# Design review: a minibinder for bacterial peptidoglycan-associated protein

Target sequence: MTASKLAALSPEERARIEEEELARKSSLGTMGSEDLTAMEQSIIQDIFFEYDRSDLSASARDILAAIADWMEKDSSVKVRIEGHADERGTSEYNLALGERRANASKKYLVTLGTEQSRLSTISYGEEIPMKEGRNEEAWAKNRRVHFEIK

Starting binder, 74 residues: DEVIRQFREMARQLARLVGSSRELRYLLFQFRDALRRFERARREGSPEVPRRLSETKVAALELIRAIKRAQAAQ

Predicted structure:
Amino acid sequence: MTASKLAALSPEERARIEEEELARKSSLGTMGSEDLTAMEQSIIQDIFFEYDRSDLSASARDILAAIADWMEKDSSVKVRIEGHADERGTSEYNLALGERRANASKKYLVTLGTEQSRLSTISYGEEIPMKEGRNEEAWAKNRRVHFEIK
Amino acid sequence: DEVIRQFREMARQLARLVGSSRELRYLLFQFRDALRRFERARREGSPEVPRRLSETKVAALELIRAIKRAQAAQ
């Protein structure tokens, strides 16, 4: 499933795909402190973007709304918003694109009432792919924003 | 259904960590309750499925954070 298709899906279809991704990420055994951190991180899903775009899909907005709701209920939570791009284009262009994606996400959270001081952004451009490969399957997974819980 | 299985496994694992703490037991109850509502919405094909999933995630996150705080206090 490409990120383009992910962005176009209904809320129900997106929920199903999110469910599948969570299942893959949550193959957990015995729980120690670092396992709890990994479990926490696995619940907060990445959001995905169309090629060369930084606008938020409906499913991305649903994910951000859940993050905002959680942060309202737990004032100790801080989030670093990490922007990424696929490998096509220059490194500088992709660094800027990743930053635009991270900033779009931050702006939406602020619109939902999240305090800016609890949010930070960073862009990795193309440097940290989720999936390696010079094909649409890999590129779609790399056009993303990741949420690191602090 | 795989997500439901994963949330159920999370609930089982987290239940082993709540001990006798009233706060943690209440948060575990809330997580289980949200999960049950999500399961029902999924089974019935409800348009509420995305909302129930979101509520389940938030409840799980709240419980996980509370457990981490309790462990750090020891």

The site on this peptidoglycan-associated protein is mostly helical. Target Met31, Leu36, Met39, Ile43, Ile44 and Trp70 form a hydrophobic surface, accompanied by charged Glu40, Lys73 and Asp74. The binder faces it with helices 1 and 3.

All structures and binding changes are computed predictions, with no measurement to confirm them. Each step modifies the baseline, the best design so far, and substitutions always refer to the binder.

## 1. E2P, V3T and Q13E

In binder helix 1, Glu2 and Val3 have no stable target contact, while Gln13 rests on target Met31. In the prediction, the combination seems to leave affinity intact, and the baseline stays. Glu13 lies against target Met39 instead, so one methionine contact may compensate for the other.

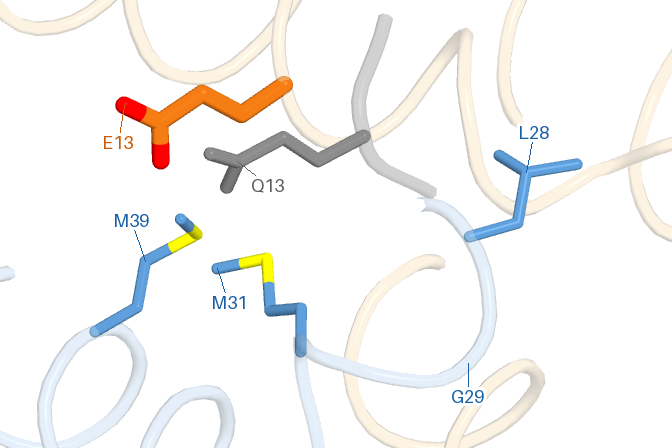
Q13E, with the old side chain in gray, the new in orange, and target Leu28, Gly29, Met31 and Met39 in blue. The close-ups each come from a single predicted structure, whose polar contacts are dashed; the text follows the consensus of the predictions, so the two can differ.

## 2. L17A

Binder Leu17, in helix 1, touches target Met31 and Leu36. In this binder, L17A does not appreciably alter predicted binding and is not kept. Alanine reaches neither residue, and binder Gln13 leaves target Met31. Binder Ile67 picks up target Leu36, perhaps offsetting the loss.

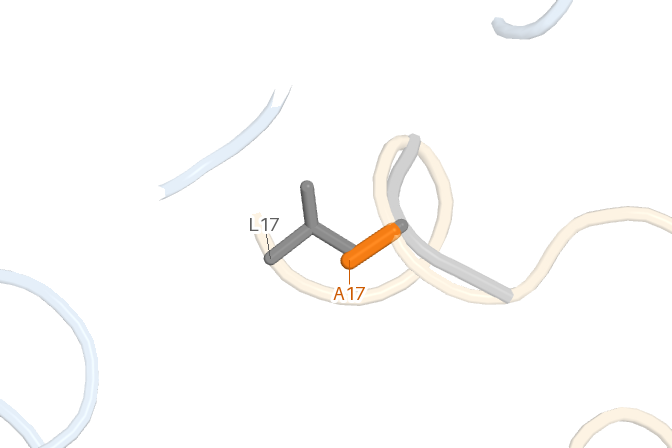
L17A, with the old binder overlaid on the new pose and no target residue near enough to draw.

## 3. R65Q

Binder Arg65, in helix 3, lies against target Glu40, Trp70 and Val77, forms salt bridges with Glu40 and Asp74, and hydrogen-bonds to Ser76. The computed binding outlook for R65Q is strongly negative, so arginine stays. Glutamine still touches target Trp70 and hydrogen-bonds to Glu40, but forms no salt bridge. This acidic patch probably favors arginine's charge and reach.

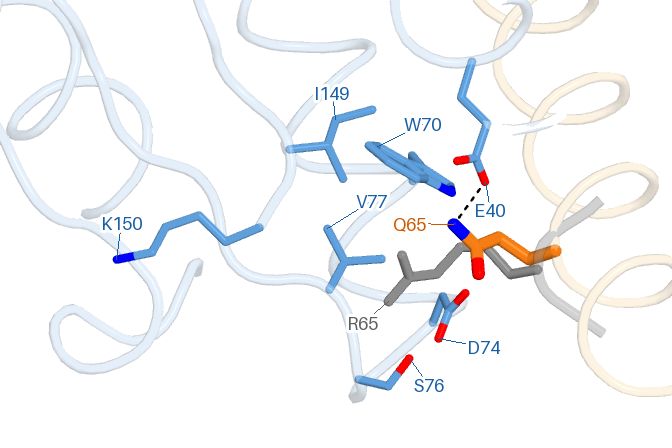
R65Q among target Glu40, Trp70, Asp74, Ser76 and Val77.

## 4. E62K

Binder Glu62, in helix 3, sits against target Lys73. E62K is predicted to render the binder less potent at binding the target and is dropped. Lys62 finds no lasting partner, and binder Arg69 loses its salt bridge to target Asp74. An acidic side chain plausibly suits the neighboring target lysine better.

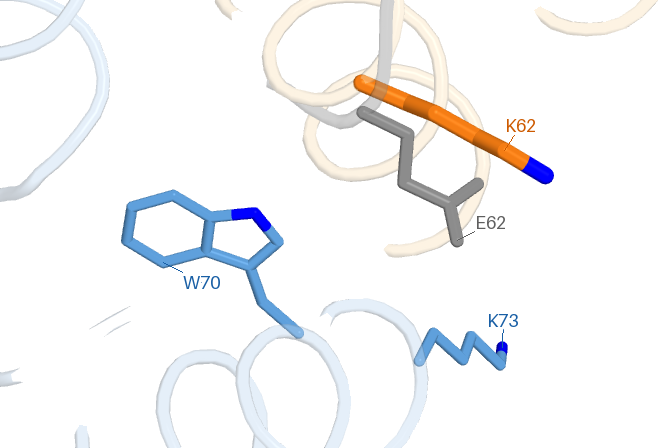
E62K beside target Trp70 and Lys73.

## 5. M10N, V58R and L61R

Binder Met10, in helix 1, covers target Met39 and Ile43. In helix 3, Val58 meets target Trp70, and Leu61 nestles among target Glu40, Ile43, Ile44 and Trp70. Together the substitutions seem to diminish predicted affinity sharply, and none is kept.

The variant cannot be placed reliably on the target, so its contacts are unknown. Burying polar and charged groups against a hydrophobic surface is a likely cause, though no single substitution can be blamed.

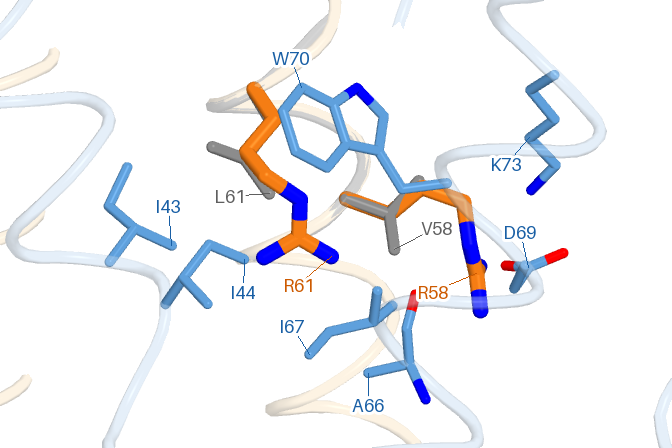
L61R and V58R, overlaid on the earlier design's pose, near target Ile43, Ile44, Ala66 and Trp70.

## 6. Q6E, F38Y and I67M

Binder Gln6 (helix 1) and Phe38 (helix 2) make no persistent target contact, and Ile67 (helix 3) only grazes target Leu36. In this binder, the set leaves modelled binding about the same and is not adopted. Met67 settles onto target Leu36 as binder Leu17 leaves it, and binder Gln71 hydrogen-bonds to the backbone of target Ser33. These changes may cancel out.

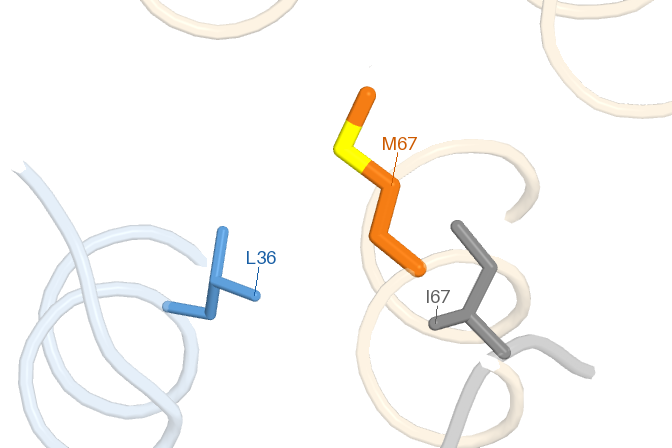
I67M next to target Leu36.

## 7. V3I

Binder Val3, early in helix 1, has no regular partner on the target. The predicted binding outlook for V3I is neutral, and valine stays. Isoleucine does not engage the target either, which probably explains the result.

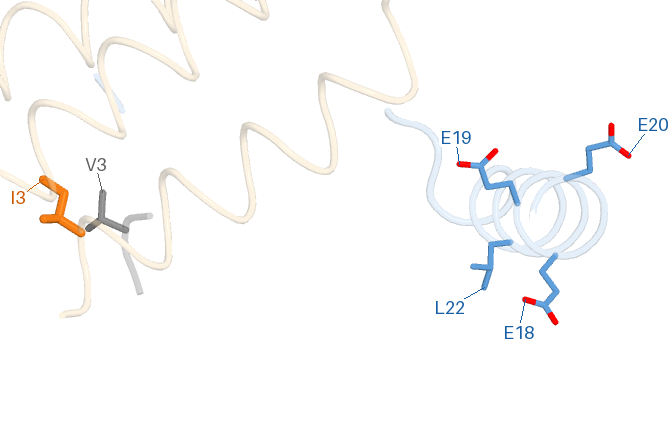
V3I with target Glu18, Glu19, Glu20 and Leu22.

## 8. M10I

Binder Met10 lies across target Met39 and Ile43. M10I is predicted to render the binder more potent at binding the target, and it joins the baseline. Isoleucine keeps the same partners, while binder Val58 gains target Ala66 and binder Leu17 loses target Leu36. The contacts do not clearly explain the gain, but a branched, less flexible side chain may give up less freedom on binding.

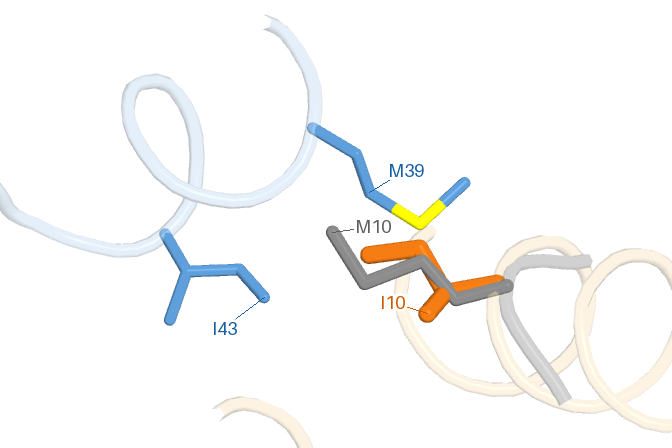
M10I at target Met39 and Ile43, with the old binder overlaid on the new pose.

## 9. I10M, E62A and Q71A

Binder Ile10 contacts target Met39 and Ile43, and binder Glu62 meets target Lys73. Gln71, late in helix 3, skims target Met31, Gly32, Ser33 and Leu36. The combination seems to diminish computed affinity and is set aside.

The binder shifts on the target, Met10 retains the position's partners, and neither alanine holds a contact. Reversing the previous step probably contributes, but the alanines' share cannot be separated.

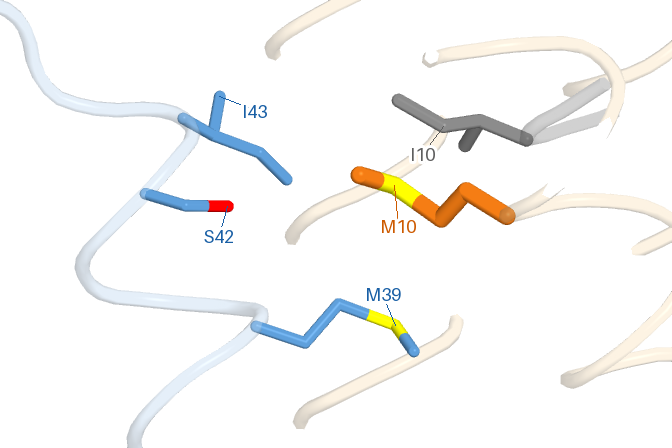
I10M beside target Met39, Ser42 and Ile43.

## 10. R12M, Q13V and L61F

In binder helix 1, Arg12 has no stable target contact and Gln13 now touches target Met39. Binder Leu61 sits among target Glu40, Ile43, Ile44 and Trp70. In this binder, the substitutions greatly reduce predicted binding, and the baseline stands.

Met12 stays unengaged, Val13 adds target Met31, and Phe61 keeps leucine's partners. However, binder Val58 loses target Ala66 and Trp70, and binder Glu62 loses target Lys73. The larger ring may wedge helix 3 away, though its effect is not isolated.

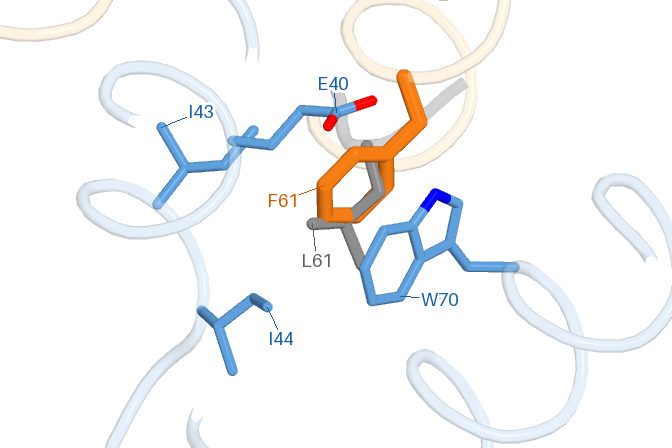
L61F among target Glu40, Ile43, Ile44 and Trp70.

## 11. E62N

Binder Glu62 leans on target Lys73. The modelled binding outlook for E62N is strongly negative, so glutamate remains. The shorter, neutral asparagine only brushes target Trp70 and Lys73. Lost charge and reach could account for a decline, but the contacts do not explain why it exceeds the one seen with lysine.

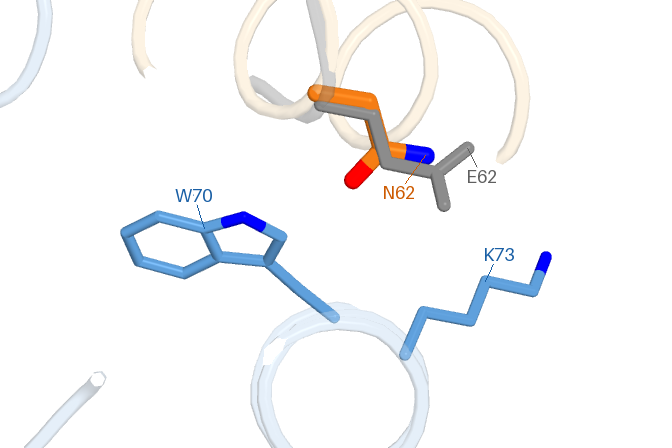
E62N near target Trp70 and Lys73.

## 12. L61A

Binder Leu61 occupies the space between target Glu40, Ile43, Ile44 and Trp70. L61A is expected to render the binder far less potent at binding the target and is discarded. Alanine reaches only target Trp70, probably leaving a cavity at the center of the interface.

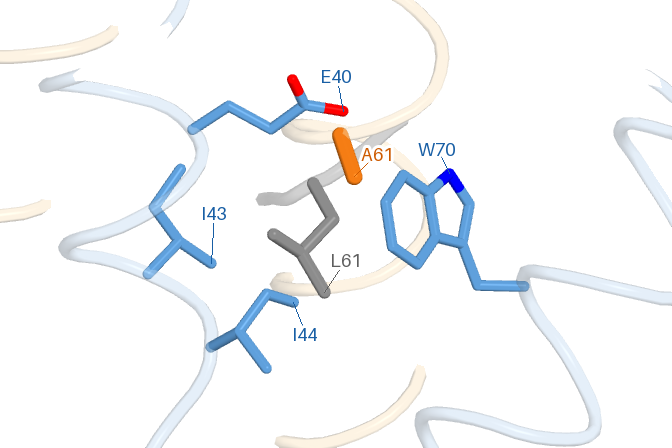
L61A with target Glu40, Ile43, Ile44 and Trp70.

## 13. S54Y

Binder Ser54, in helix 3, makes glancing contact with target Ala66. S54Y seems to diminish predicted affinity severely, and serine stays. Tyrosine lies on target Ala65 and Ala66, but binder Val58 loses target Trp70. The added bulk may disturb more valuable packing nearby.

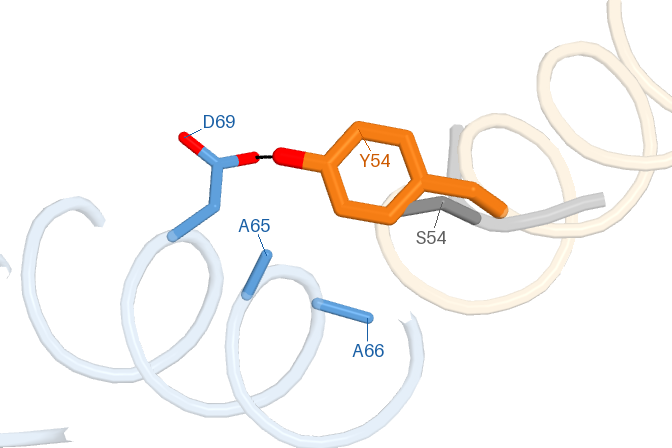
S54Y beside target Ala65, Ala66 and Asp69.

## 14. Q6F, R32E and K68L

Binder Gln6 lightly touches target Ser42, and Arg32, in helix 2, has no steady target partner. Lys68, in helix 3, rests on target Leu36, hydrogen-bonds to Thr37 and forms a salt bridge with Glu40. In this binder, the substitutions boost predicted binding, and all three enter the baseline.

Phe6 covers target Ser42 and Ile43, Leu68 meets target Ser33 and Leu36, and Glu32 stays out of the interface. Binder Leu17 regains target Leu36, while binder Arg65 loses its salt bridge to target Asp74. Broader hydrophobic packing may outweigh the lost polar contacts, but the credit belongs to the set.

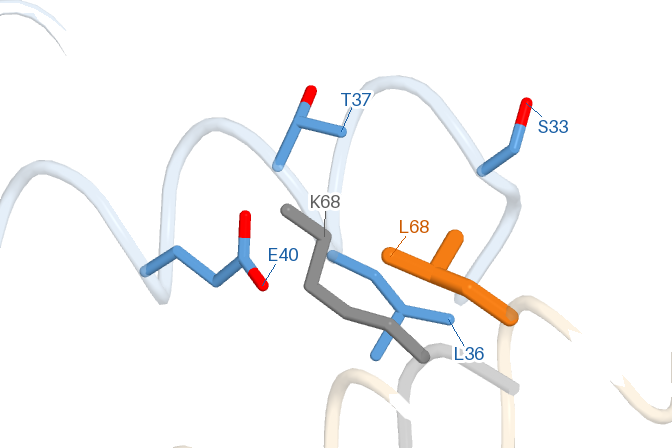
K68L with target Ser33, Leu36, Thr37 and Glu40.

## 15. R16P

Binder Arg16, in helix 1, just reaches target Leu28 and Gly29. The computed binding outlook for R16P is neutral, and it is not carried forward. Proline gives up that marginal contact, which apparently matters little, although proline generally risks destabilizing a helix.

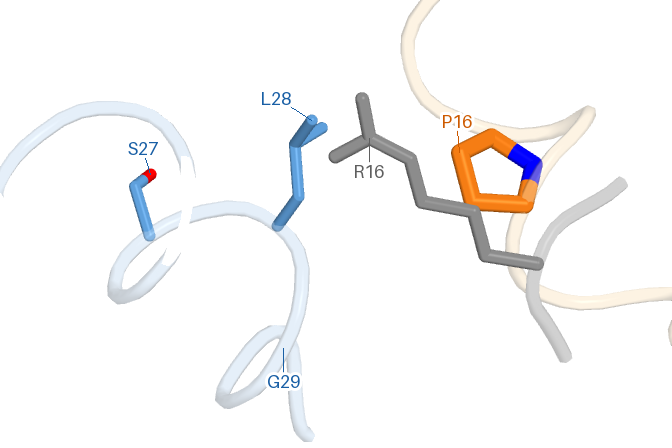
R16P near target Ser27, Leu28 and Gly29.

## 16. I10M

Binder Ile10 sits on target Met39 and Ile43, now a helical turn from binder Phe6. I10M is predicted to render the binder less potent at binding the target, so isoleucine stays. Methionine keeps the same partners, but binder Phe6 and Phe7 both lose target Ile43. In line with step 8, isoleucine may help its neighbors seat against the target.

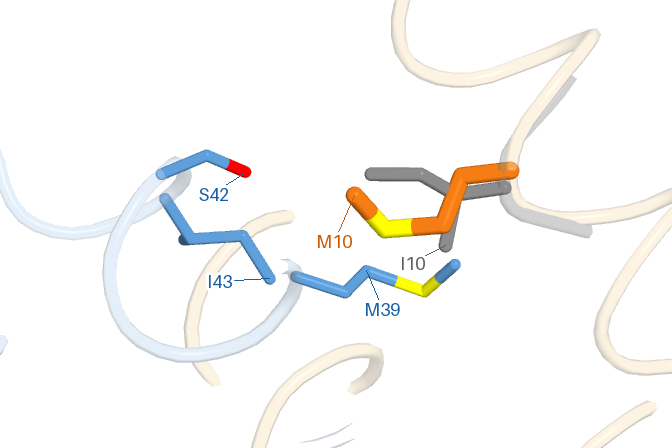
I10M against target Met39, Ser42 and Ile43.

## The resulting design

The best design comes from step 14. It carries Q6F, M10I, R32E and K68L, has a confidently modelled interface, and is predicted to bind better than the starting binder.

Final sequence: DEVIRFFREIARQLARLVGSSRELRYLLFQFEDALRRFERARREGSPEVPRRLSETKVAALELIRAILRAQAAQ

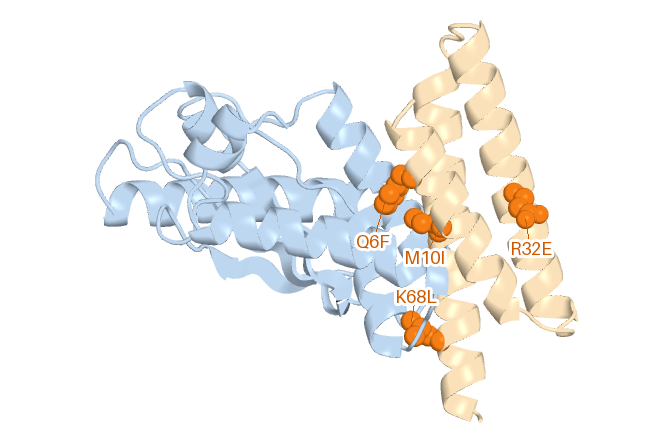
The final complex, with the target in pale blue, the binder in pale orange, and side chains that differ from the start as orange spheres.

## What this target wants

The predictions favor a closely fitted aliphatic center: binder Leu61 against target Ile43, Ile44 and Trp70, and isoleucine over methionine at binder position 10, against target Met39 and Ile43. Binder Leu14, Val58 and Ile64 extend this surface, though none is tested alone. Beside it, they favor a long, positive Arg65 facing target Glu40 and an acidic Glu62 facing target Lys73. Hydrophobic Phe6 and Leu68 are favored as a set with Glu32, while binder positions 3, 16 and 17 tolerate the substitutions tried.

The predictions argue against shrinking binder Leu61, removing the charges at 62 or 65, or placing a bulky ring at 54. Combined substitutions also suggest avoiding an aromatic at 61 and polar or charged side chains across positions 10, 58 and 61.